# Fitting a minibinder to a TfoX N-terminal domain

The target is a TfoX N-terminal domain-containing protein from Rhodospirillales, and the binder is an 83-residue miniprotein.

Target sequence: MLPSSFVGHVLDLLRPLGGVSARRMFGGYGLYKDGLMFALIAEDILYFKADTATEPSFRSAGMHPFTYRRRGRRTPVVMSYWEASPELFDDAEAMARWAARALDAAGRARKSGPTRPKPAPQNF

Starting binder: PSFLDRALDYLRRNRRRFRRLDRDPRGRRLARILRALERAVARGESFEDAFDDGMSDDEQEDAAELLMDQYENEGGEEFEFDD

Here is the predicted structure of the unmutated complex.
């Protein structure tokens, strides 16, 4: 069974990483390497896994997180997957760097879970 | 339906399996979230309302991302580029 043309294009761009695969899920795809899901594709948009260590880099590059709008509410839930900007699709070296960051974040999240660490309480 | 709407539906349709996850901290966390949702449904809330209104932002994020980790790829639909 063939994937969509967009998924094929993404897999081709990520070939230098080696061992990248896509699995269908929820009408889109999860991208995996070494058993770690480091990216997702939804509605032909690529999102990379991020965490507290890497989110500032995504934000500084002008990328936006994948969000889920809650029914009847204006405040969306912000997911830890961030959109790969369109210019990355023309810059294989940059695409590989962002994918490597996503793999590192996925590895950290697998060890500690998806919940971010809470700052320690301070007495004043 | 959005990607996340489909993920939530998958959780609801497979809740027996997810209630039984106890092999690692992430599976137990998803099972705990599911049990909280089921208690709200027993009190008369819809599953979607319990998720949207009754879960914190962190719990909603955890559930969605844990579902992606726990998704079983039926039929072995996995694609990679060999070249």
């Amino acid at each position: 069974m063939l994937p969509s043309s967009f998924v094929g294009h993404v897999l081709d761009l990520l070939r230098p990483l080696g061992g990248v695969s896509a699995r269908r899920m929820f009408g889109g795809y999860g991208l995996y390497k070494d058993g770690l899901m480091f990216a997702l594709i939804a509605e032909d948009i690529l999102y990379f896994k991020a965490d507290t260590a890497t989110e500032p880099s995504f934000r500084s590059a002008g990328m936006h997180p994948f969000t889920y709008r809650r029914r009847g509410r204006r405040t969306p839930v912000v997911m830890s997957y961030w959109e790969a900007s369109p210019e990355l699709f023309d810059d294989a070296e940059a695409m590989a760097r962002w994918a490597a960051r996503a793999l590192d974040a996925a590895g950290r999240a697998r060890k500690s879970g998806p919940t971010r660490p809470k700052p320690a309480p301070q007495n004043f | 339906p959005s990607f996340l709407d489909r993920a939530l539906d998958y959780l609801r349709r497979n809740r027996r399996r997810f209630r039984r996850l106890d092999r690692d901290p992430r599976g137990r966390r998803l099972a705990r979230i599911l049990r909280a949702l089921e208690r709200a449904v027993a009190r008369g809330e819809s599953f979607e309302d319990a998720f949207d209104d009754g879960m914190s932002d962190d719990e909603q994020e955890d559930a969605a991302e844990l579902l992606m980790d726990q998704y079983e790829n039926e039929g072995g639909e996995e694609f990679e580029f060999d070249d």

The binder presents mainly its first and fourth helices, which meet around target Phe26 and a nearby hydrophobic surface that includes Met25, Leu40, Phe66 and Met79. Acidic binder side chains pair with target lysine and arginine residues around this patch, and the binder's C-terminal tail runs along the target's N-terminal region.

All structures and outcomes described here are computed predictions, and none comes from an experiment. Each step mutates the reference, meaning the best design so far, and is judged against it.

## The hydrophobic patch and the acidic tail

Step 1 is Met68Phe, in the binder's fourth helix. The methionine lies against target Met25, Phe26, Met37, Leu40 and Tyr81. The mutation is expected to hurt, and the variant cannot be placed on the target with confidence. Phenylalanine is also hydrophobic, but a rigid ring may be unable to follow a surface that a flexible chain fits.

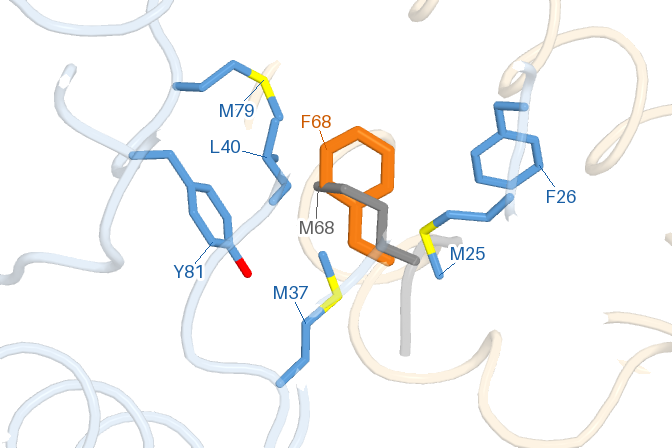
Met68Phe near target Met25, Phe26, Met37, Leu40 and Tyr81, with the old side chain gray, the new one orange and target residues blue. In every panel, a dashed line is a polar contact in that particular model; the text goes by what most predictions agree on, which may be fewer bonds.

Step 2, Phe3Tyr, adds a hydroxyl to a first-helix ring that touches target Met25, Phe26, Gly28, Ala42 and Phe66. This is expected to hurt, and no reliable binding arrangement emerges. In such nonpolar surroundings, the hydroxyl may lack both room and a hydrogen-bond partner.

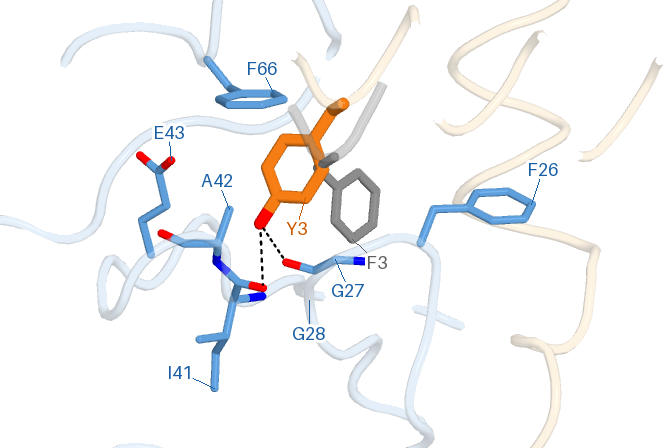
Phe3Tyr with target Phe26, Gly28, Ala42 and Phe66.

Step 3 moves to the tail with Glu77Met. The glutamate touches target Met1 and forms a salt bridge with Arg24. The change is expected to hurt, leaving the binder's position uncertain. Methionine cannot pair with arginine, though without a dependable structure it is unclear whether that is the cause.

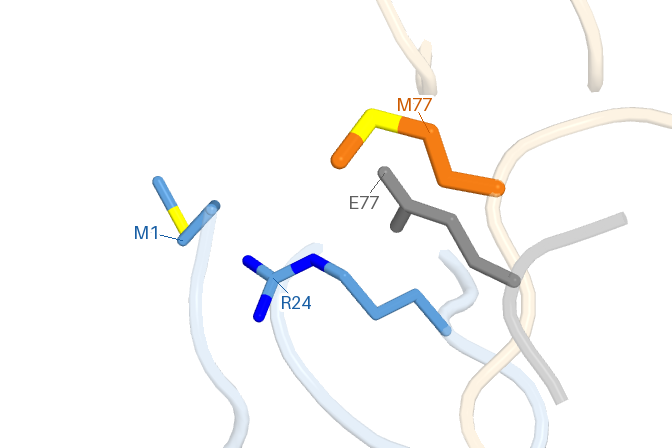
Glu77Met beside target Met1 and Arg24.

Step 4, Met68Trp, puts the largest aromatic side chain where methionine meets target Met25, Phe26, Met37, Leu40 and Tyr81. It too is expected to hurt, with no trustworthy placement. The results for both rings suggest that shape matters here as well as hydrophobicity.

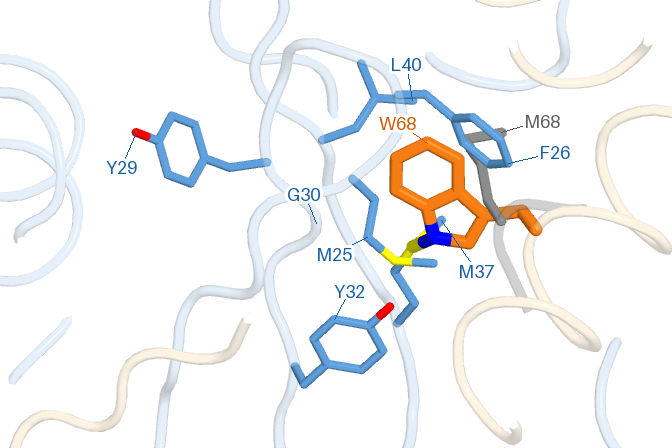
Met68Trp among target Met25, Phe26, Tyr32, Met37 and Leu40.

In step 5, Ala7Val enlarges a first-helix residue that touches target Phe26. The mutation is expected to hurt, and the modelled complex becomes unreliable. Valine branches close to the backbone and favors helices less than alanine does, which could disturb this contact.

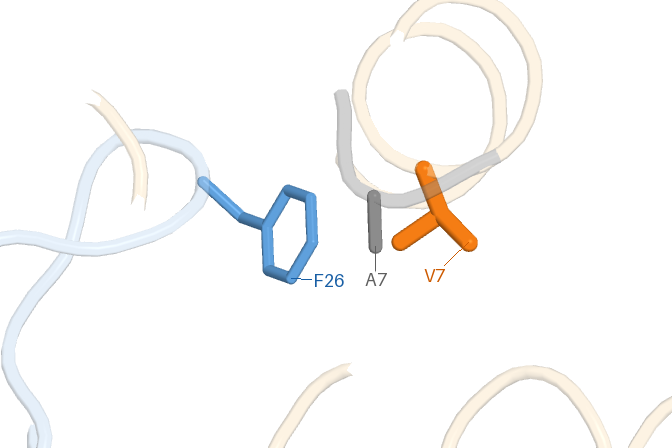
Ala7Val next to target Phe26.

Step 6 is Glu78Leu. This tail glutamate rests against target Ser21 and Arg23, hydrogen bonding to the first and forming a salt bridge with the second. Leucine is expected to hurt, and again the binder has no well-defined position. A hydrocarbon side chain can make neither polar interaction, a plausible reason for the loss.

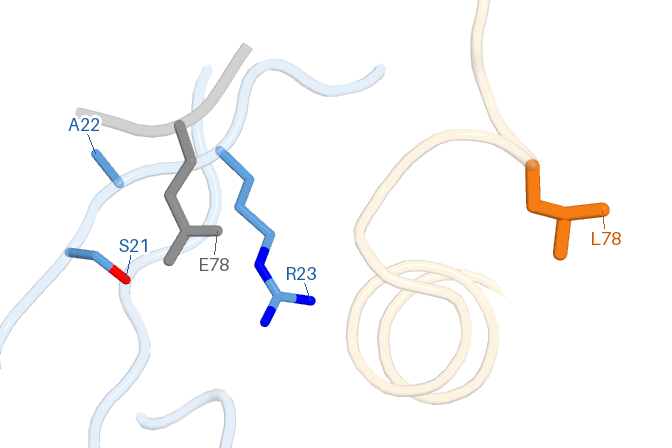
Glu78Leu, overlaid on the reference pose, with target Ser21, Ala22 and Arg23.

## The approach to the fourth helix

Step 7, Met55Leu, alters a binder loop residue with no consistent target contact. It is expected to make little difference. Leucine also stays clear of the target, while target Arg73 trades its salt bridge with binder Asp53 for ones with Asp49 and Asp52. These pairings may be largely interchangeable. The starting design remains the reference.

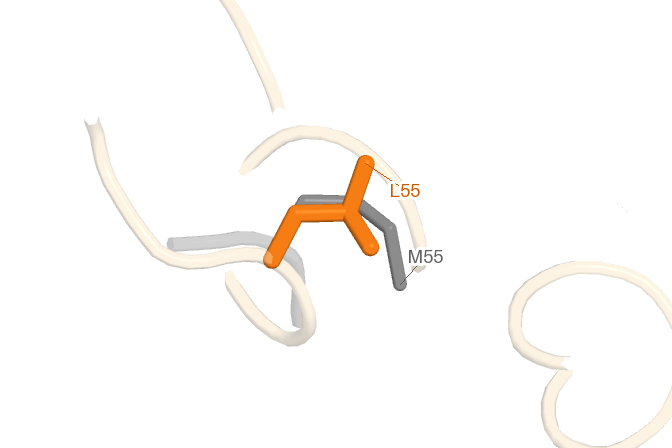
Met55Leu, with no target residue close enough to draw.

Step 8, Glu61Arg, reverses a charge in the fourth helix, where the glutamate only grazes the target stretch from Val77 to Ser80. This is expected to help greatly. Arginine settles against target Met79, which binder Ala64 largely ceases to touch. Binder Leu8 also reaches target Tyr68, and binder Leu67 reaches Phe26.

No new salt bridge from Arg61 accounts for the gain. Its long aliphatic stem may cover Met79 better, and a positive charge may ease repulsion within this very acidic helix. The Glu61Arg design becomes the reference.

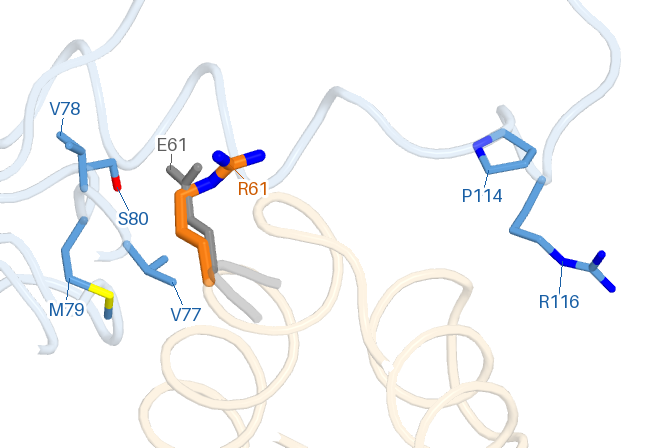
Glu61Arg alongside target Val77, Val78, Met79 and Ser80.

## The first helix and the end of the tail

Step 9 combines Ala7Tyr/Glu80Tyr. Binder Ala7 touches target Phe26, and Glu80 in the tail touches Ser21. Together they are expected to hurt. Tyr7 keeps the Phe26 contact and Tyr80 spans target Val20 and Ser21, but binder Phe3 leaves Met25, Gly28 and Ala42 and meets target Tyr68. Extra bulk at position 7 may displace the helix, although the two mutations cannot be judged separately.

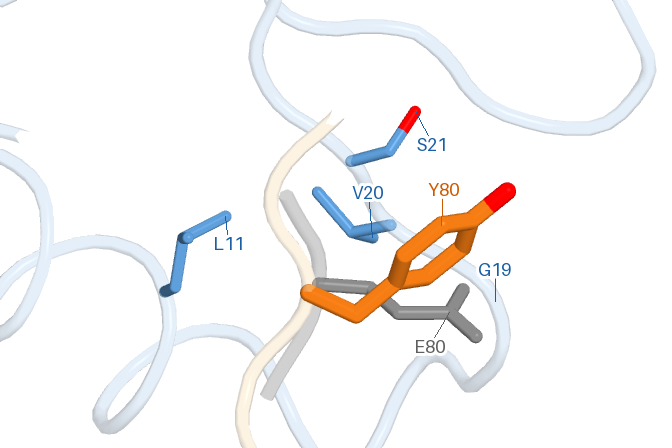
Glu80Tyr, one mutation of the pair, near target Gly19, Val20 and Ser21.

Step 10 is Tyr10Ile/Phe81Trp. Binder Tyr10 leans on target Phe26, while Phe81 lies against Leu11, Asp12 and Arg15. The pair is expected to hurt badly, and no credible complex is obtained. Losing the ring beside Phe26 could be responsible, as could enlarging the tail's ring, or both.

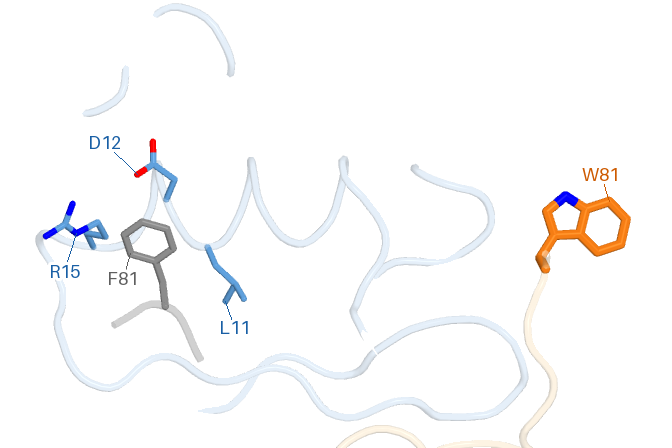
Phe81Trp, overlaid on the reference pose, with target Leu11, Asp12 and Arg15.

Step 11, Arg6Phe, replaces another binder residue that touches target Phe26. It is expected to hurt. The new ring contacts Phe26 and Gly27, but the binder shifts, and its Phe3 again loses Met25, Gly28 and Ala42. A flexible arginine probably suits this spot better than a ring, whose local contacts seem to come at the expense of Phe3.

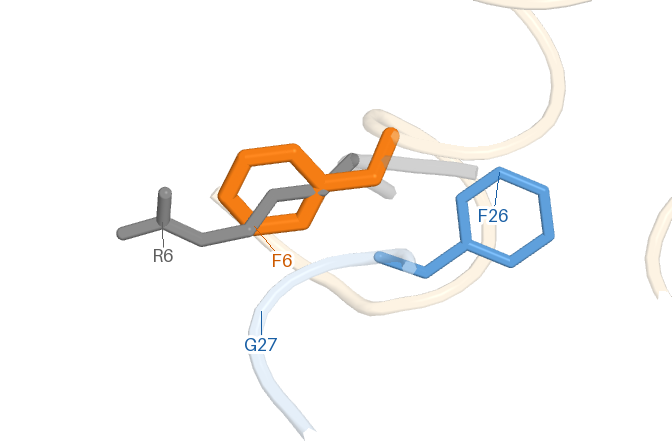
Arg6Phe beside target Phe26 and Gly27.

## The fourth helix against Lys49 and Met79

Step 12, Glu65Asp, shortens a binder side chain by one carbon. The glutamate forms a salt bridge with target Lys49, hydrogen bonds to the side chain and backbone of Ser80, and lies against Met79, Ser80 and Tyr81. The mutation is expected to hurt severely. Aspartate retains the hydrogen bonds but loses the salt bridge and the packing, and binder Asp57 parts from target Arg70. Since the charge is unchanged, reach is the likely requirement.

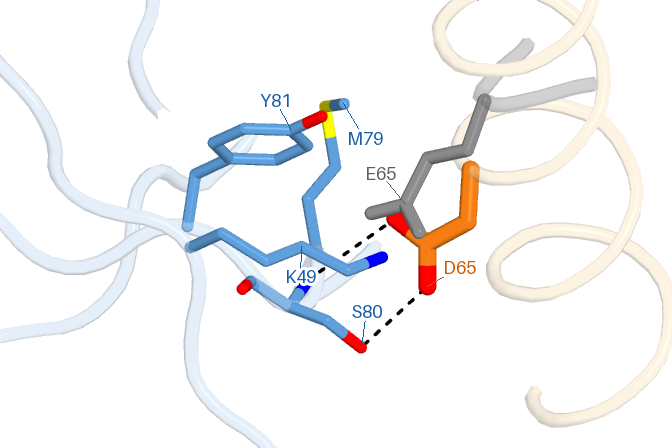
Glu65Asp with target Lys49, Met79, Ser80 and Tyr81.

Step 13, Ala7Ile/Glu65Tyr, changes both the alanine beside target Phe26 and the glutamate that links Lys49 and Ser80. The combination is expected to hurt badly, with no dependable fit to the target. Tyrosine cannot form the salt bridge, and isoleucine is branched like the valine tried earlier. Either could contribute.

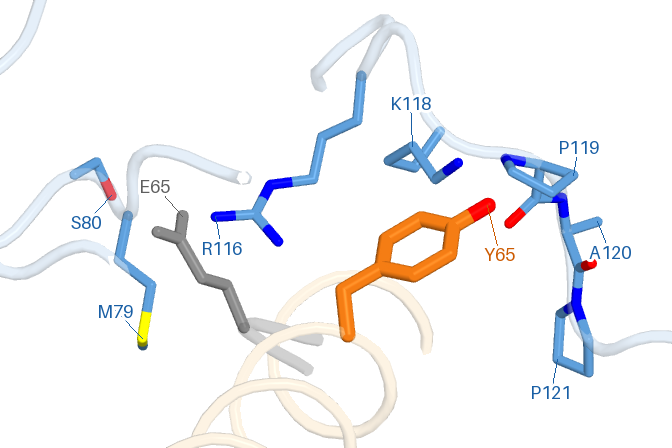
Glu65Tyr, one mutation of the pair, with target Met79, Ser80 and Arg116.

Step 14 is Ala64Leu/Glu77Ser. In the reference, binder Ala64 only brushes target Met79, and Glu77 makes a backbone-to-backbone hydrogen bond with Arg24. The pair is expected to help greatly. Leu64 fits against target Tyr68 and Met79, while Ser77 merely skims Arg23. Binder Phe3 gains target Leu40, Asp52 gains Tyr68 and Asp57 gains Val77, though binder Leu8 loses Tyr68.

Leucine filling a hydrophobic gap is an attractive explanation, but neither mutation is tested alone. The result does show that a favorable design can do without an acid at position 77. Both mutations join Glu61Arg in the new reference.

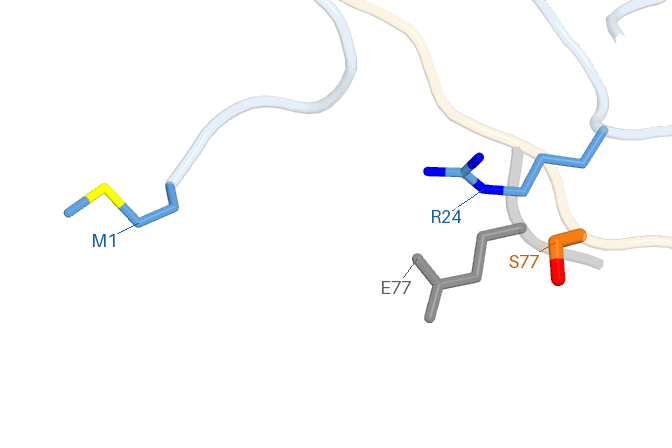
Glu77Ser, one mutation of the pair, near target Met1 and Arg24.

## The tail and the neighbors of Phe26

Step 15, Phe81Asp, puts a charge in place of a tail ring that now touches target Pro3, Val7 and Leu11. The expected effect is negligible. Aspartate makes no lasting target contact, so the ring's hydrophobic contacts apparently contribute little. The reference keeps Phe81.

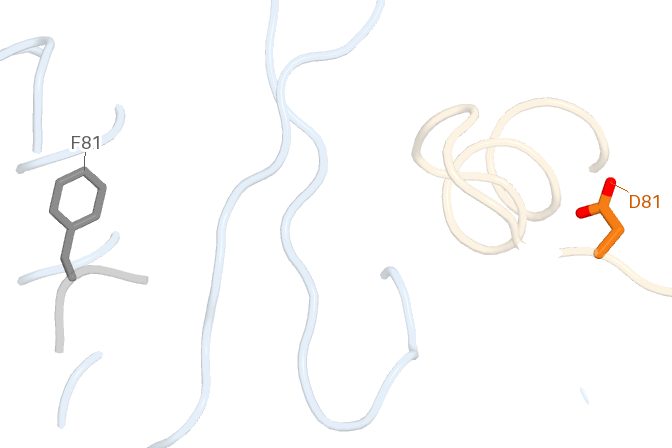
Phe81Asp, with the old binder overlaid on the new pose and no target residue close enough to draw.

Step 16 is Arg6Tyr, where the binder's arginine rests on target Phe26 and Gly27. This is expected to hurt greatly, and the variant's placement is uncertain. Together with the phenylalanine result, it suggests that the position needs arginine's flexibility, its charge or both.

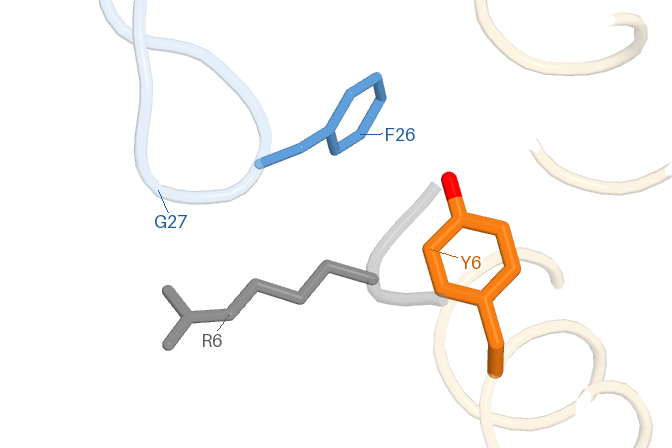
Arg6Tyr, overlaid on the reference pose, beside target Phe26 and Gly27.

Step 17, Leu67Ile, moves the branch point of a fourth-helix side chain touching target Phe26. Predicted binding stays about the same. Isoleucine keeps that contact and binder Met68 also meets Phe26, while binder Glu65 loses target Tyr81 and binder Glu72 loses Tyr32. Either aliphatic shape seems to serve, and Leu67 is retained.

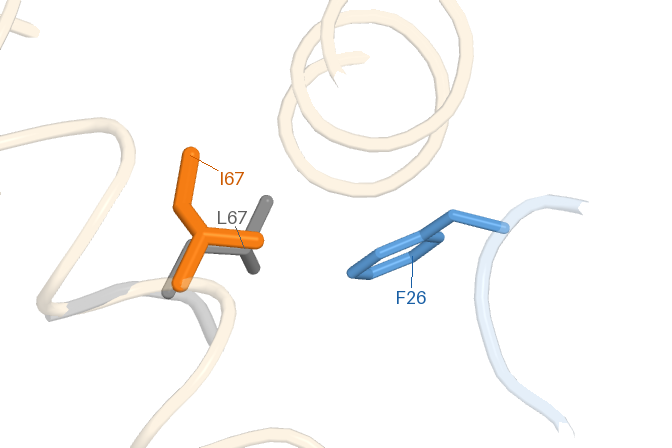
Leu67Ile against target Phe26.

Step 18, Ser77Tyr, enlarges the tail residue that skims target Arg23. It is expected neither to help nor to hurt. Tyrosine makes only glancing contact with Arg23 and Arg24, so this position appears loosely engaged in the current reference. Why methionine fared poorly in the starting design remains unexplained. Ser77 stays.

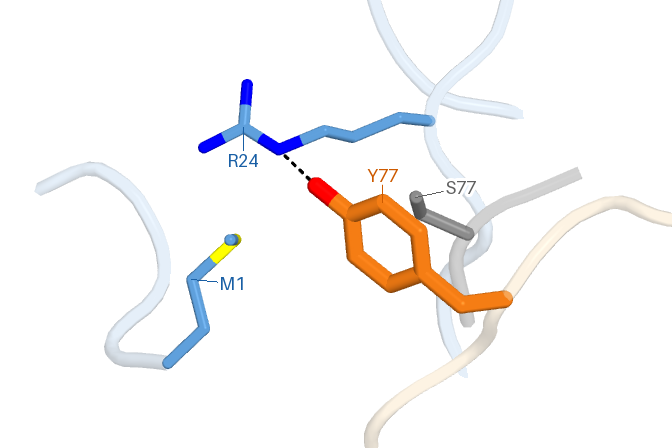
Ser77Tyr near target Met1 and Arg24.

Step 19, Gly76Tyr, adds a side chain to a binder residue just within reach of target Arg23. No appreciable change is expected. The tyrosine finds no stable partner on the target and probably remains in solvent, so the reference is unchanged.

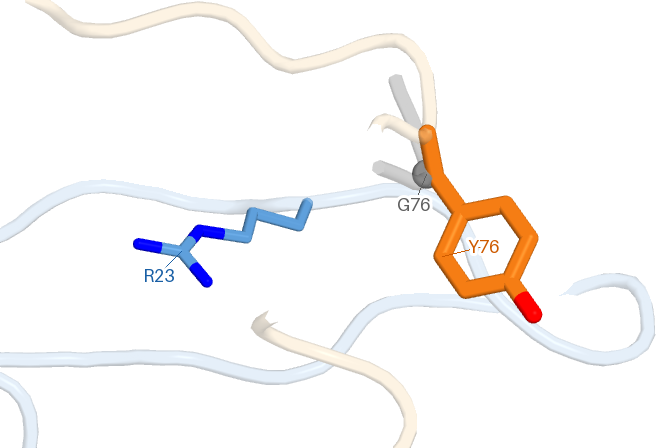
Gly76Tyr near target Arg23.

## What this target wants from a binder

The best design is Glu61Arg/Ala64Leu/Glu77Ser. Its interface is modelled with confidence, and it is predicted to bind far better than the starting design.

Final binder: PSFLDRALDYLRRNRRRFRRLDRDPRGRRLARILRALERAVARGESFEDAFDDGMSDDEQRDALELLMDQYENEGGSEFEFDD

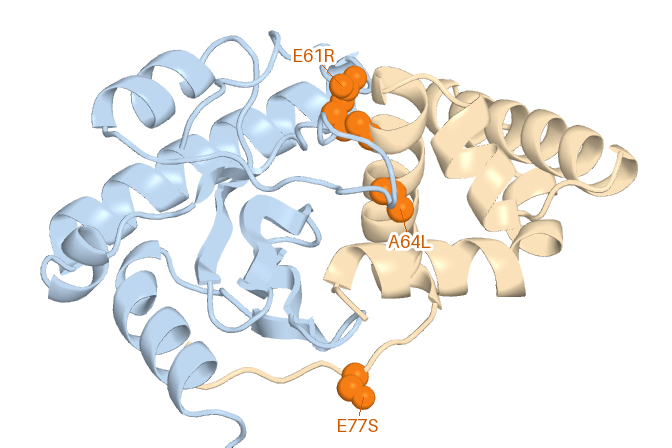
The final complex, with the target pale blue, the binder pale orange and the side chains that differ from the start as orange spheres.

The predictions favor a closely fitted hydrophobic center. Binder Phe3 sits among target Met25, Phe26, Gly28, Leu40, Ala42 and Phe66, and is better left without a hydroxyl. Position 68 prefers flexible methionine to a large ring against target Met37 and Leu40. Around target Phe26, the favored binder residues are arginine at 6, small alanine at 7 and leucine or isoleucine at 67. Tyr10 is also worth keeping, though it was never changed alone.

The predictions also favor covering target Met79 and Tyr68, with binder Arg61 on the methionine and Leu64 on both, although the evidence for Leu64 is shared with Ser77. Binder position 65 calls for glutamate, long enough to reach target Lys49 while hydrogen bonding to Ser80. In the tail, glutamate at 78 is preferred to leucine opposite target Arg23.

Binder positions 55, 76 and 81 tolerate single changes without predicted gain, as does 77 in the final design. The changes to avoid are aromatic rings at 6 or 68, added bulk at 7, anything that pulls Phe3 from its site, and shortening Glu65.